User: The target is the DNA mismatch repair protein MutS from an Erysipelotrichaceae bacterium, or possibly one domain of it, and the binder is a nanobody. Both chains are numbered sequentially from their first residue. How does the starting design sit on the target?
Target: MIETIDLHQLTRKEAEFVLNFRINAMPSSVREIVVIHGYHNGIKLRGYVRNVYAHPRVIQKIASTNPGETIFQLKK
Starting binder: EVQLLESGGGLVQPGGSLRLSCAASGRISNPLIMAWFRQAPGKERELVSEILHRDRISYADSVKGRFTISRDNSKNTLYLQMNSLKPEDTAVYYCNALQSLGDYPVNYWGQGTLVTVSS

Predicted structure:
Amino acid sequence: MIETIDLHQLTRKEAEFVLNFRINAMPSSVREIVVIHGYHNGIKLRGYVRNVYAHPRVIQKIASTNPGETIFQLKK
Amino acid sequence: EVQLLESGGGLVQPGGSLRLSCAASGRISNPLIMAWFRQAPGKERELVSEILHRDRISYADSVKGRFTISRDNSKNTLYLQMNSLKPEDTAVYYCNALQSLGDYPVNYWGQGTLVTVSS
Repeated sequence: MIETIDLHQLTRKEAEFVLNFRINAMPSSVREIVVIHGYHNGIKLRGYVRNVYAHPRVIQKIASTNPGETIFQLKK
Repeated sequence: EVQLLESGGGLVQPGGSLRLSCAASGRISNPLIMAWFRQAPGKERELVSEILHRDRISYADSVKGRFTISRDNSKNTLYLQMNSLKPEDTAVYYCNALQSLGDYPVNYWGQGTLVTVSS
């Protein structure tokens, strides 16, 4: 199952709060998240999502062909 | 301390409508998320709909076109209008809000309101 999280216009701290909350609330059947962070006005947020953010359930991050998105792969 | 209280649940026939309300006991300034979740018997809790920062709204695929989330900031109230109800919508519905107080997240959950859709 694939879920989407939209982080547009959030600060890094706000994005951290949203990501932690959403991932902690996701059922075990969700294995992939499309994280929408933007790239035009979200360059700092993209860098945070791709290079800094960590969560125990996120086992891999894949750069999407859409530069405004990053794919998180989740363990059970 | 803010408390969330859901109301508007009940028994309804398939095809019917209900409107859920979630009243906050205090002001939730600048919420990051206001959301409705539901949990059916024997299933994991799932996101139904949310209003994200700057009024970005999303819906679970199973409810798109039938449910509408809204809020009234002057009344500190979140709503869920549920139309064309189906038996599979039967669940306890929970109100949720995520707020940032400076660098500190605060997460609020209501106690839930039961919606039963039966033929």

Expert: Its position is unsettled: the modelling gives no placement reliable enough to name contacts. Where contacts are missing, explanations must lean on general chemistry. Structures and outcomes alike are computed, with the effects judged from modelled interfaces and not measured by experiment. The starting design is the first reference, and a substitution replaces it only if it ranks better.

User: Trial 1 is D103→G, in CDR3 of the binder. It swaps an acidic side chain for none at all. What happens?

Expert: It ranks worse, so the starting design remains the reference. Neither D103 nor G103 has a dependable modelled contact, so the interface doesn't explain the drop. Glycine does make a loop more flexible, which may be part of it.

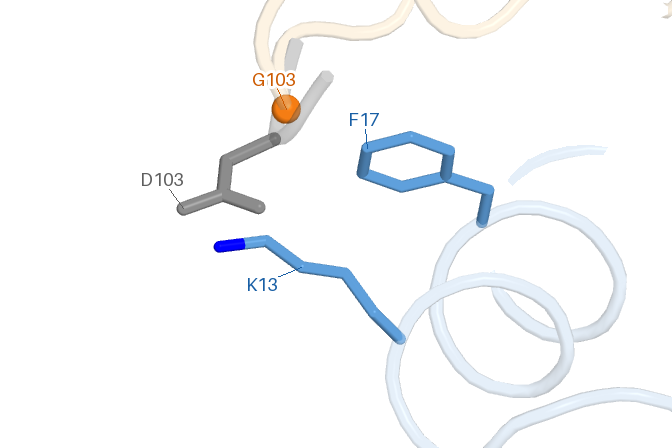
Close-up of D103→G, with the old side chain in gray, the new one in orange and target residues K13 and F17 in blue. The close-ups each come from a single predicted structure, whose polar contacts are dashed; the text counts only contacts that most of the models share.

User: Trial 2 moves to CDR1 with L32→E, putting a negative charge where there was a greasy side chain. How does it fare?

Expert: Predicted affinity decreases, and L32 stays. The pose is too uncertain to show what either residue touches. A plausible inference is that this position prefers a hydrophobic side chain to a charged one.

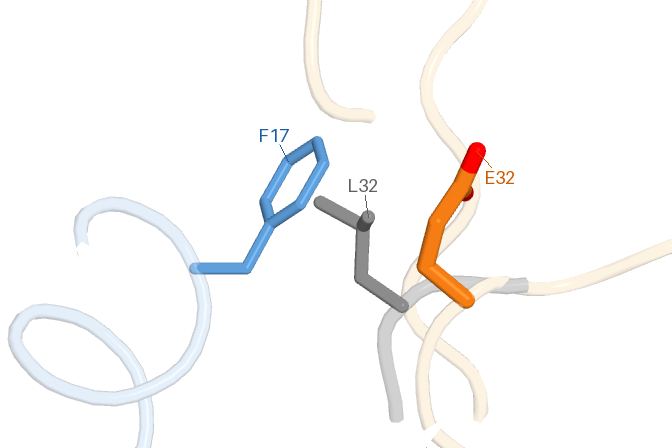
Close-up of L32→E near target residue F17, with the old binder laid onto the new pose.

User: Trial 3 is R54→S in CDR2, which trades a long, positively charged side chain for a small polar one. Does the ranking move?

Expert: Hardly: the two designs rank about the same, and the reference keeps R54. The arginine has no reliable contact to lose, and S54 only grazes the target's Q9. So slight a touch would fit a neutral result.

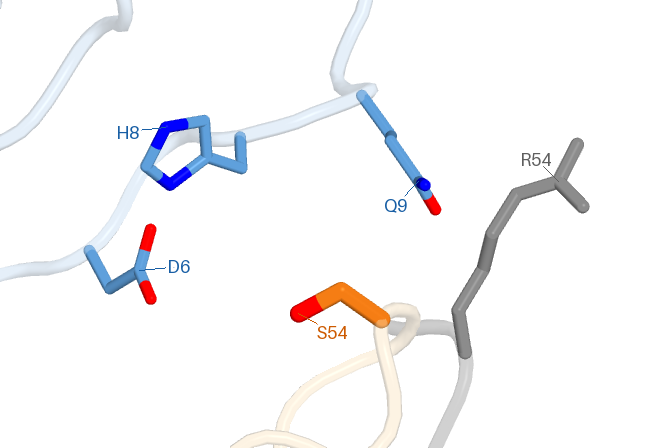
Close-up of R54→S, with target residues D6, H8 and Q9 drawn.

User: Trial 4 is L52→H, also in CDR2. A hydrophobic residue becomes a polar aromatic one. What is the outcome?

Expert: No real change in rank, so L52 is retained. Neither side chain can be placed with confidence against the target, and the contacts leave the tie unexplained. It is weak evidence that histidine would suit this position in a better-defined interface.

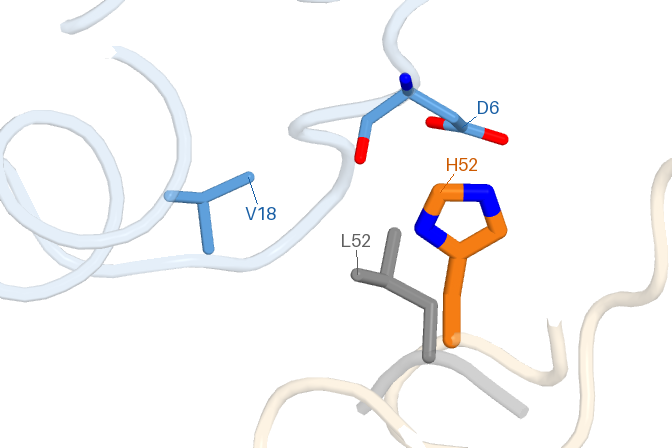
Close-up of L52→H, with target residues D6 and V18 drawn.

User: Trial 5 turns to CDR3 with L98→I. Both residues are hydrophobic and equal in size, but they branch at different points. Does that matter?

Expert: It seems to, since the isoleucine version ranks worse and L98 stays in the reference. No trustworthy contact is modelled for either one. Because greasiness and size are nearly unchanged, side-chain shape is the likeliest reason.

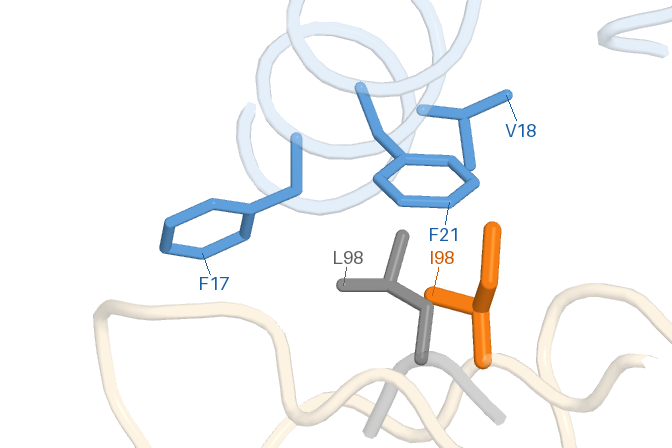
Close-up of L98→I, with target residues F17, V18 and F21 drawn.

User: Trial 6 is R56→V in CDR2, which removes a positive charge and leaves a compact hydrophobic side chain. What does that do?

Expert: Predicted affinity is essentially unchanged, and R56 remains. The arginine has no reliably modelled partner here, so there is no visible interaction for valine to break. With the pose this uncertain, the tie says little about the position itself.

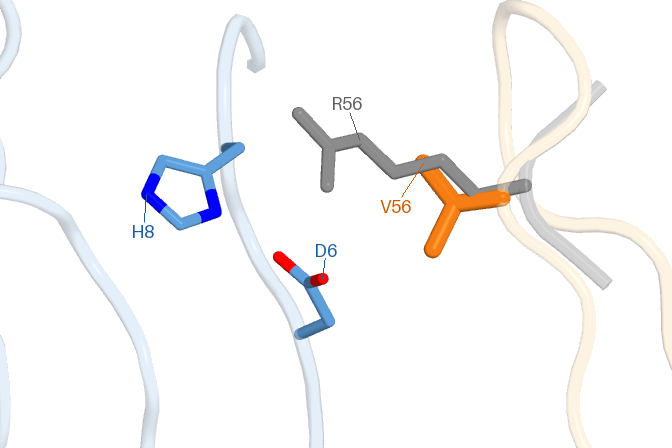
Close-up of R56→V, with target residues D6 and H8 drawn.

User: Trial 7 returns to D103 and makes it D103→W, replacing a small acid with a large aromatic. Which way does it go?

Expert: Neither way; it ranks level with the reference, which keeps D103. The tryptophan has no dependable contact, so its added bulk brings no visible gain. The acidic side chain itself may not be essential here, since losing it costs nothing in this trial.

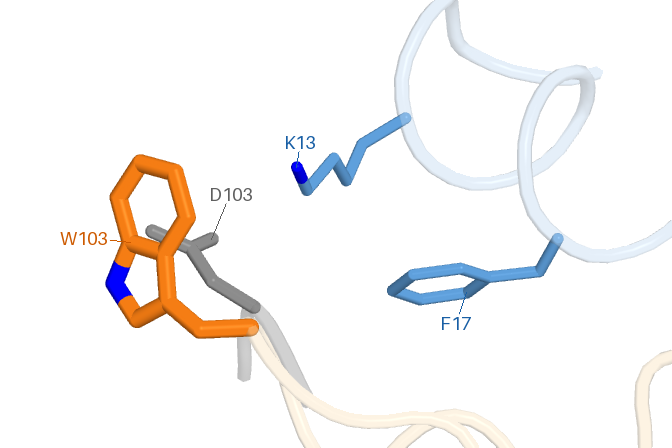
Close-up of D103→W, with target residues K13 and F17 drawn.

User: Trial 8 is R56→Q. This time the charge goes but a polar side chain stays. Is the result any different from valine's?

Expert: No, this one is also about even, and R56 is carried on. Glutamine, like arginine and valine, has no reliable contact in these models. The uncertain pose prevents a firmer reading.

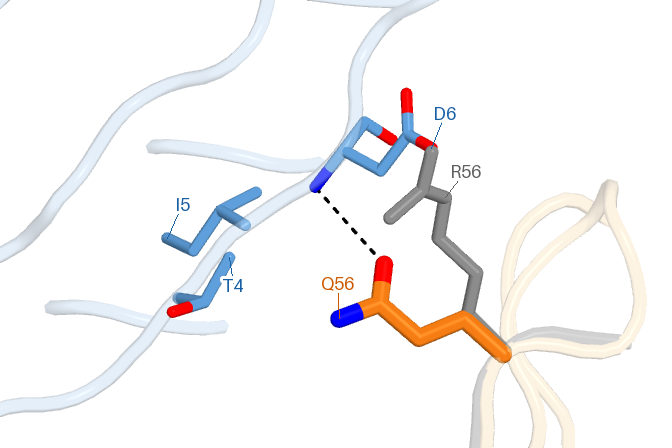
Close-up of R56→Q near target residues T4, I5 and D6, with the old binder laid onto the new pose.

User: Trial 9 is L98→A, which keeps position 98 hydrophobic but cuts the side chain short. How does it rank?

Expert: Worse, and L98 holds its place. The contacts are again undefined, but alanine offers much less greasy surface than leucine. With the isoleucine result, this suggests that both size and shape count at position 98.

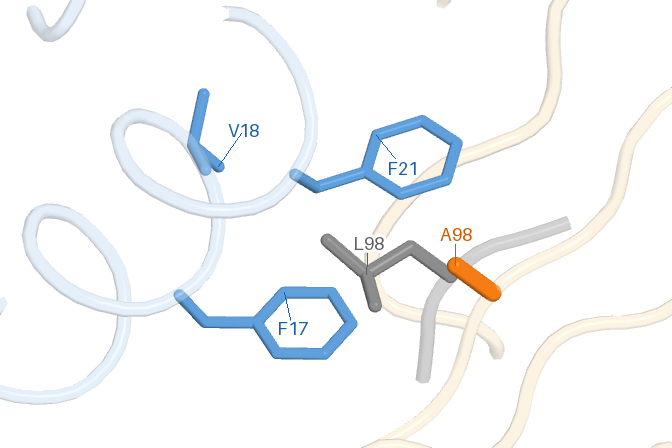
Close-up of L98→A, with target residues F17, V18 and F21 drawn.

User: Trial 10 is E50→D in CDR2. The negative charge stays, on a side chain one carbon shorter. Does so small a step register?

Expert: It does: the design ranks better and becomes the new reference, carrying D50. E50 had no reliable contact, whereas D50 is modelled in a salt bridge with the target's R22. Since both residues are acidic, the shorter reach may be what suits this spot.

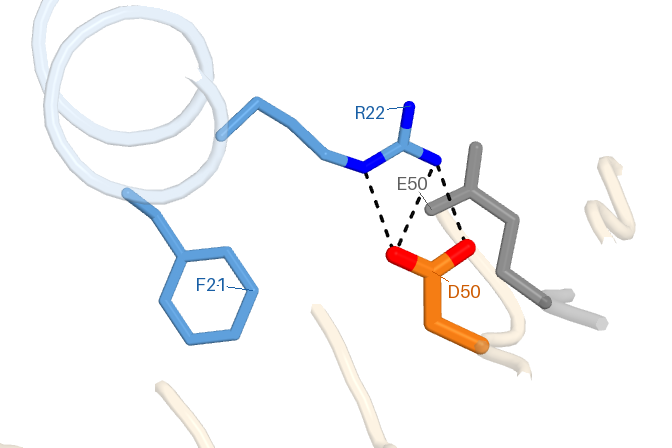
Close-up of E50→D, with target residues F21 and R22 drawn.

User: With D50 in the reference, trial 11 is Y104→N in CDR3. It replaces a large aromatic ring with a small polar side chain. What follows?

Expert: Predicted affinity decreases, so Y104 stays. In the reference it makes only marginal contact with the target's F17, and N104 has no dependable contact at all. Losing aromatic surface beside a phenylalanine could contribute, though so light a touch is thin evidence.

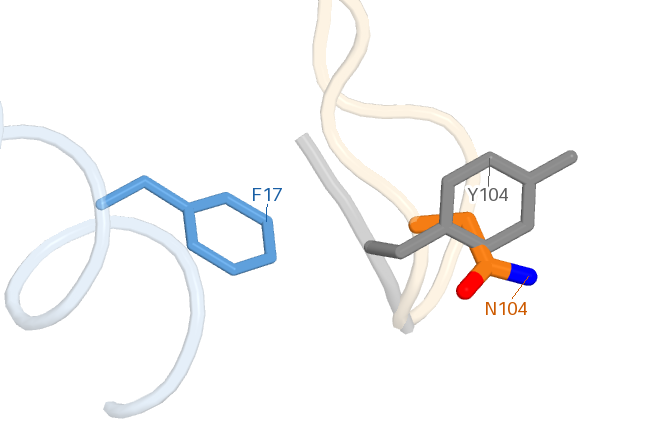
Close-up of Y104→N near target residue F17, with the variant laid onto the earlier design's pose.

User: Trial 12 revisits CDR1 with L32→K, a long side chain ending in a positive charge. The target's E14 is acidic, so could lysine work there?

Expert: Not in this prediction: it ranks worse, and L32 is kept. In the reference L32 nestles against E14, F17 and V18, while K32 has no reliably placed contact. The likely cost is hydrophobic contact with F17 and V18, which a charged side chain replaces poorly.

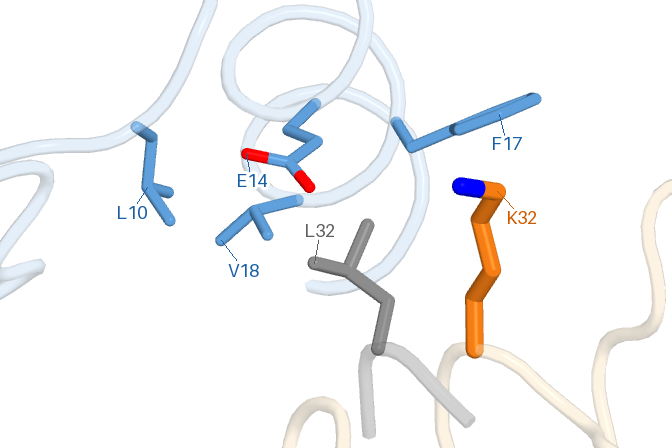
Close-up of L32→K, with target residues L10, E14, F17 and V18 drawn.

User: Trial 13 is P105→H in CDR3. A compact, rigid residue gives way to a bulkier polar ring. What is the effect?

Expert: The ranking gets worse, and P105 remains. The proline rests against the target's F17, a contact that can't be placed with confidence once histidine is there. Histidine's greater size may fit poorly at this point.

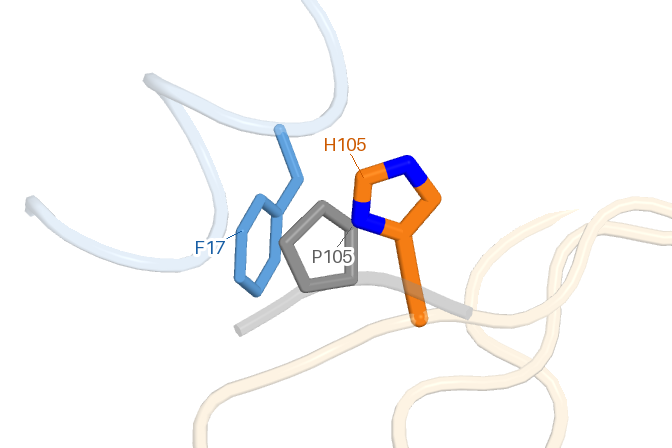
Close-up of P105→H, with target residue F17 drawn.

User: Trial 14 tries P105→S at the same position, now with a small polar residue. Does it behave like histidine?

Expert: Quite the opposite: it ranks far better, and S105 joins D50 in the new reference. Serine still sits against F17, so that contact alone doesn't account for the jump. Elsewhere, the side chain of R56 gains a hydrogen bond to the backbone of the target's D6. A small residue without proline's rigidity may let the interface settle better, but that is an inference.

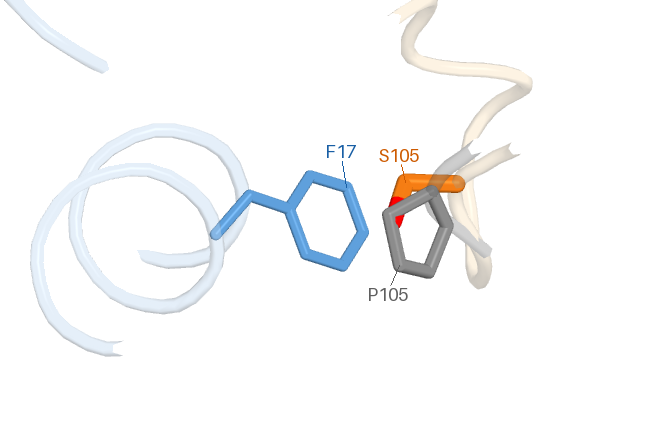
Close-up of P105→S, with target residue F17 drawn.

User: Trial 15 is S105→A, which removes serine's hydroxyl and leaves the size much the same. Is the hydroxyl needed?

Expert: Apparently not, because the two rank about the same; the reference keeps S105. A105 touches F17 just as S105 does. This supports the idea that small size matters more here than polarity.

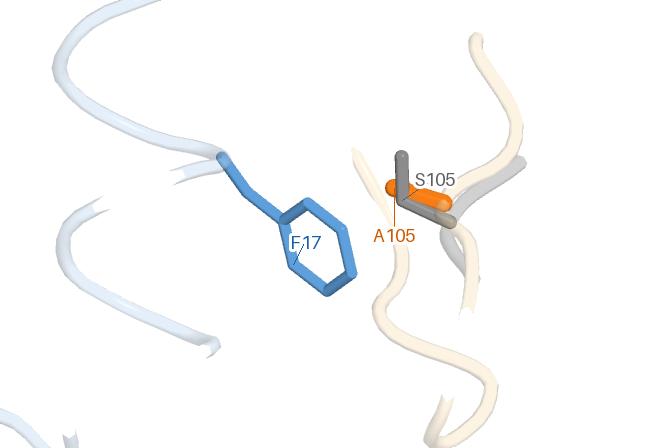
Close-up of S105→A, with target residue F17 drawn.

User: Trial 16 is L32→F. Position 32 stays hydrophobic but gains a larger, aromatic side chain. How does that compare?

Expert: It ranks worse, so L32 stays. F32 meets the same three target residues, E14, F17 and V18, so the difference lies elsewhere. R54 gains a salt bridge with E14, N96 gains contact with F21 and E44 with P27. Against that, L47 loses A25, and R56 loses both its packing and its salt bridge with D6. The larger ring may shift the binder enough to cause this poor exchange.

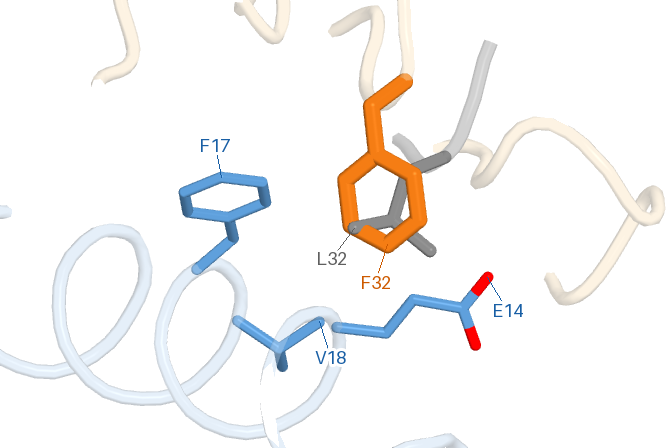
Close-up of L32→F, with target residues E14, F17 and V18 drawn.

User: Trial 17 goes back to CDR2 with R54→N, a shorter, uncharged polar side chain. Serine was tried there before the pose was defined. What does asparagine do?

Expert: Predicted affinity increases, and N54 enters the reference alongside D50 and S105. R54 had no lasting contact with the target, while the side chain of N54 hydrogen-bonds to the backbone of H8. H53 also gains a hydrogen bond to E14, and the backbone of D103 gains one to K13. In exchange, R56 gives up its hydrogen bond to the D6 backbone and L98 its contact with F17. A compact polar group probably suits this spot better than a long charged one.

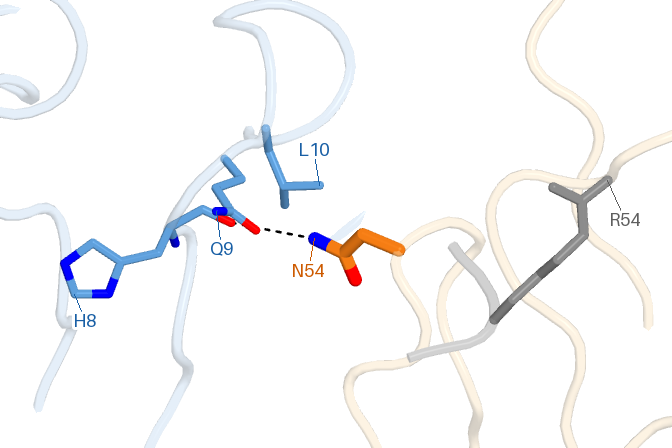
Close-up of R54→N near target residues H8, Q9 and L10, with the old binder laid onto the new pose.

User: Trial 18 is I33→F in CDR1, which swaps a branched hydrophobic residue for an aromatic one. Does the extra surface pay off?

Expert: No, it ranks far worse, and I33 is retained. I33 lies against V18 and F21, whereas F33 meets F21 and R22, giving up V18. L98 regains F17, and N107 and W109 reach F21, but A35 loses F21 and L47 loses both F21 and A25. The bulkier ring probably disturbs a close hydrophobic fit.

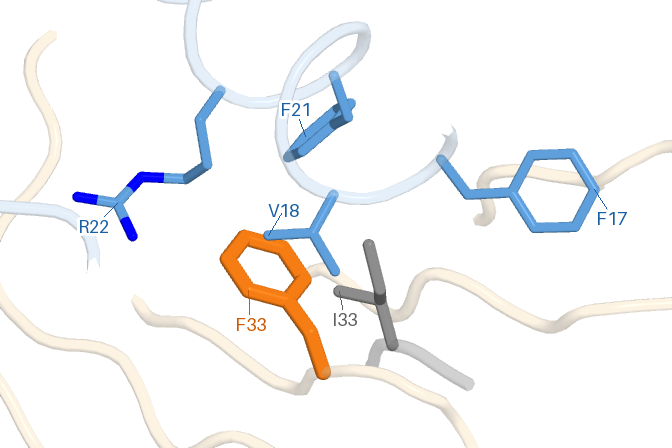
Close-up of I33→F, with target residues F17, V18, F21 and R22 drawn.

User: Trial 19 is N107→Q in CDR3. The amide group is kept on a side chain one carbon longer. Is that enough to matter?

Expert: Yes, it ranks better and becomes the reference. N107 only brushes the target's F21, while Q107 lies more fully against it. As the chemistry is otherwise alike, the extra length is the likely reason.

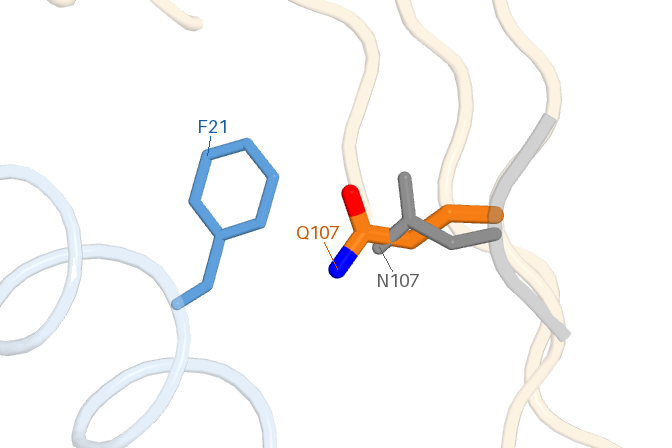
Close-up of N107→Q, with target residue F21 drawn.

User: That was the last trial. Which design is best overall, and how does it sit?

Expert: The best is the one carrying E50→D + R54→N + P105→S + N107→Q, and it ranks far better than the starting design.
Final binder: EVQLLESGGGLVQPGGSLRLSCAASGRISNPLIMAWFRQAPGKERELVSDILHNDRISYADSVKGRFTISRDNSKNTLYLQMNSLKPEDTAVYYCNALQSLGDYSVQYWGQGTLVTVSS
Its predicted interface is now well defined. L32, I33, A35, F37, L47, L52, N96, L98 and Q107 surround a hydrophobic strip of the target made of F17, V18, F21 and A25, with S100 and S105 against F17. Around it, D50 pairs with R22, R56 with D6, H53 with E14, and N54 with the backbone of H8.

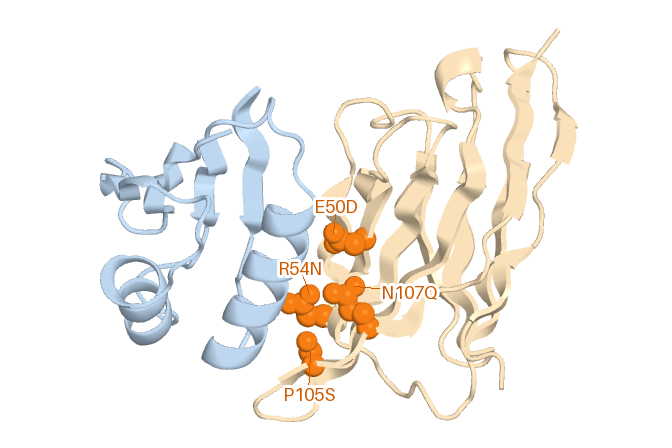
The whole final complex, with the target in pale blue, the binder in pale orange and the side chains that differ from the start as orange spheres.

User: What does this target want from a binder, then?

Expert: The predictions favor a well-fitted hydrophobic center with matched polar contacts around it. At position 32, leucine outranks glutamate, lysine and phenylalanine, so the site seems to want a greasy side chain that isn't too large. I33 looks similarly sensitive to bulk, though only phenylalanine was tried. Leucine is also favored at 98 over isoleucine and alanine, although those trials came before the pose was clear.

Around that center, position 50 wants a short acid facing R22, and position 54 a small polar group that can reach the H8 backbone. Serine at 54 was neutral, but it was tried on the unsettled starting design. Position 105 wants something small: serine and alanine rank alike, while proline and histidine do less well. Position 107 favors glutamine's longer reach to F21, and Y104 is better left aromatic than made asparagine.

Other positions call for more caution. R56 pairs with D6 in the final model, yet valine and glutamine were neutral early on, so its value remains open. Histidine at 52 was neutral under the same conditions. At 103, tryptophan is tolerated and glycine is not, which fits a contact made through the backbone rather than the side chain.

What to avoid is charge against F17 and V18, extra bulk at 32 or 33, and acidic groups near the target's own acids. The binder's D61 already lies close to E3, a like-charge pairing that no trial addresses. Whether the final design binds at all is still unknown.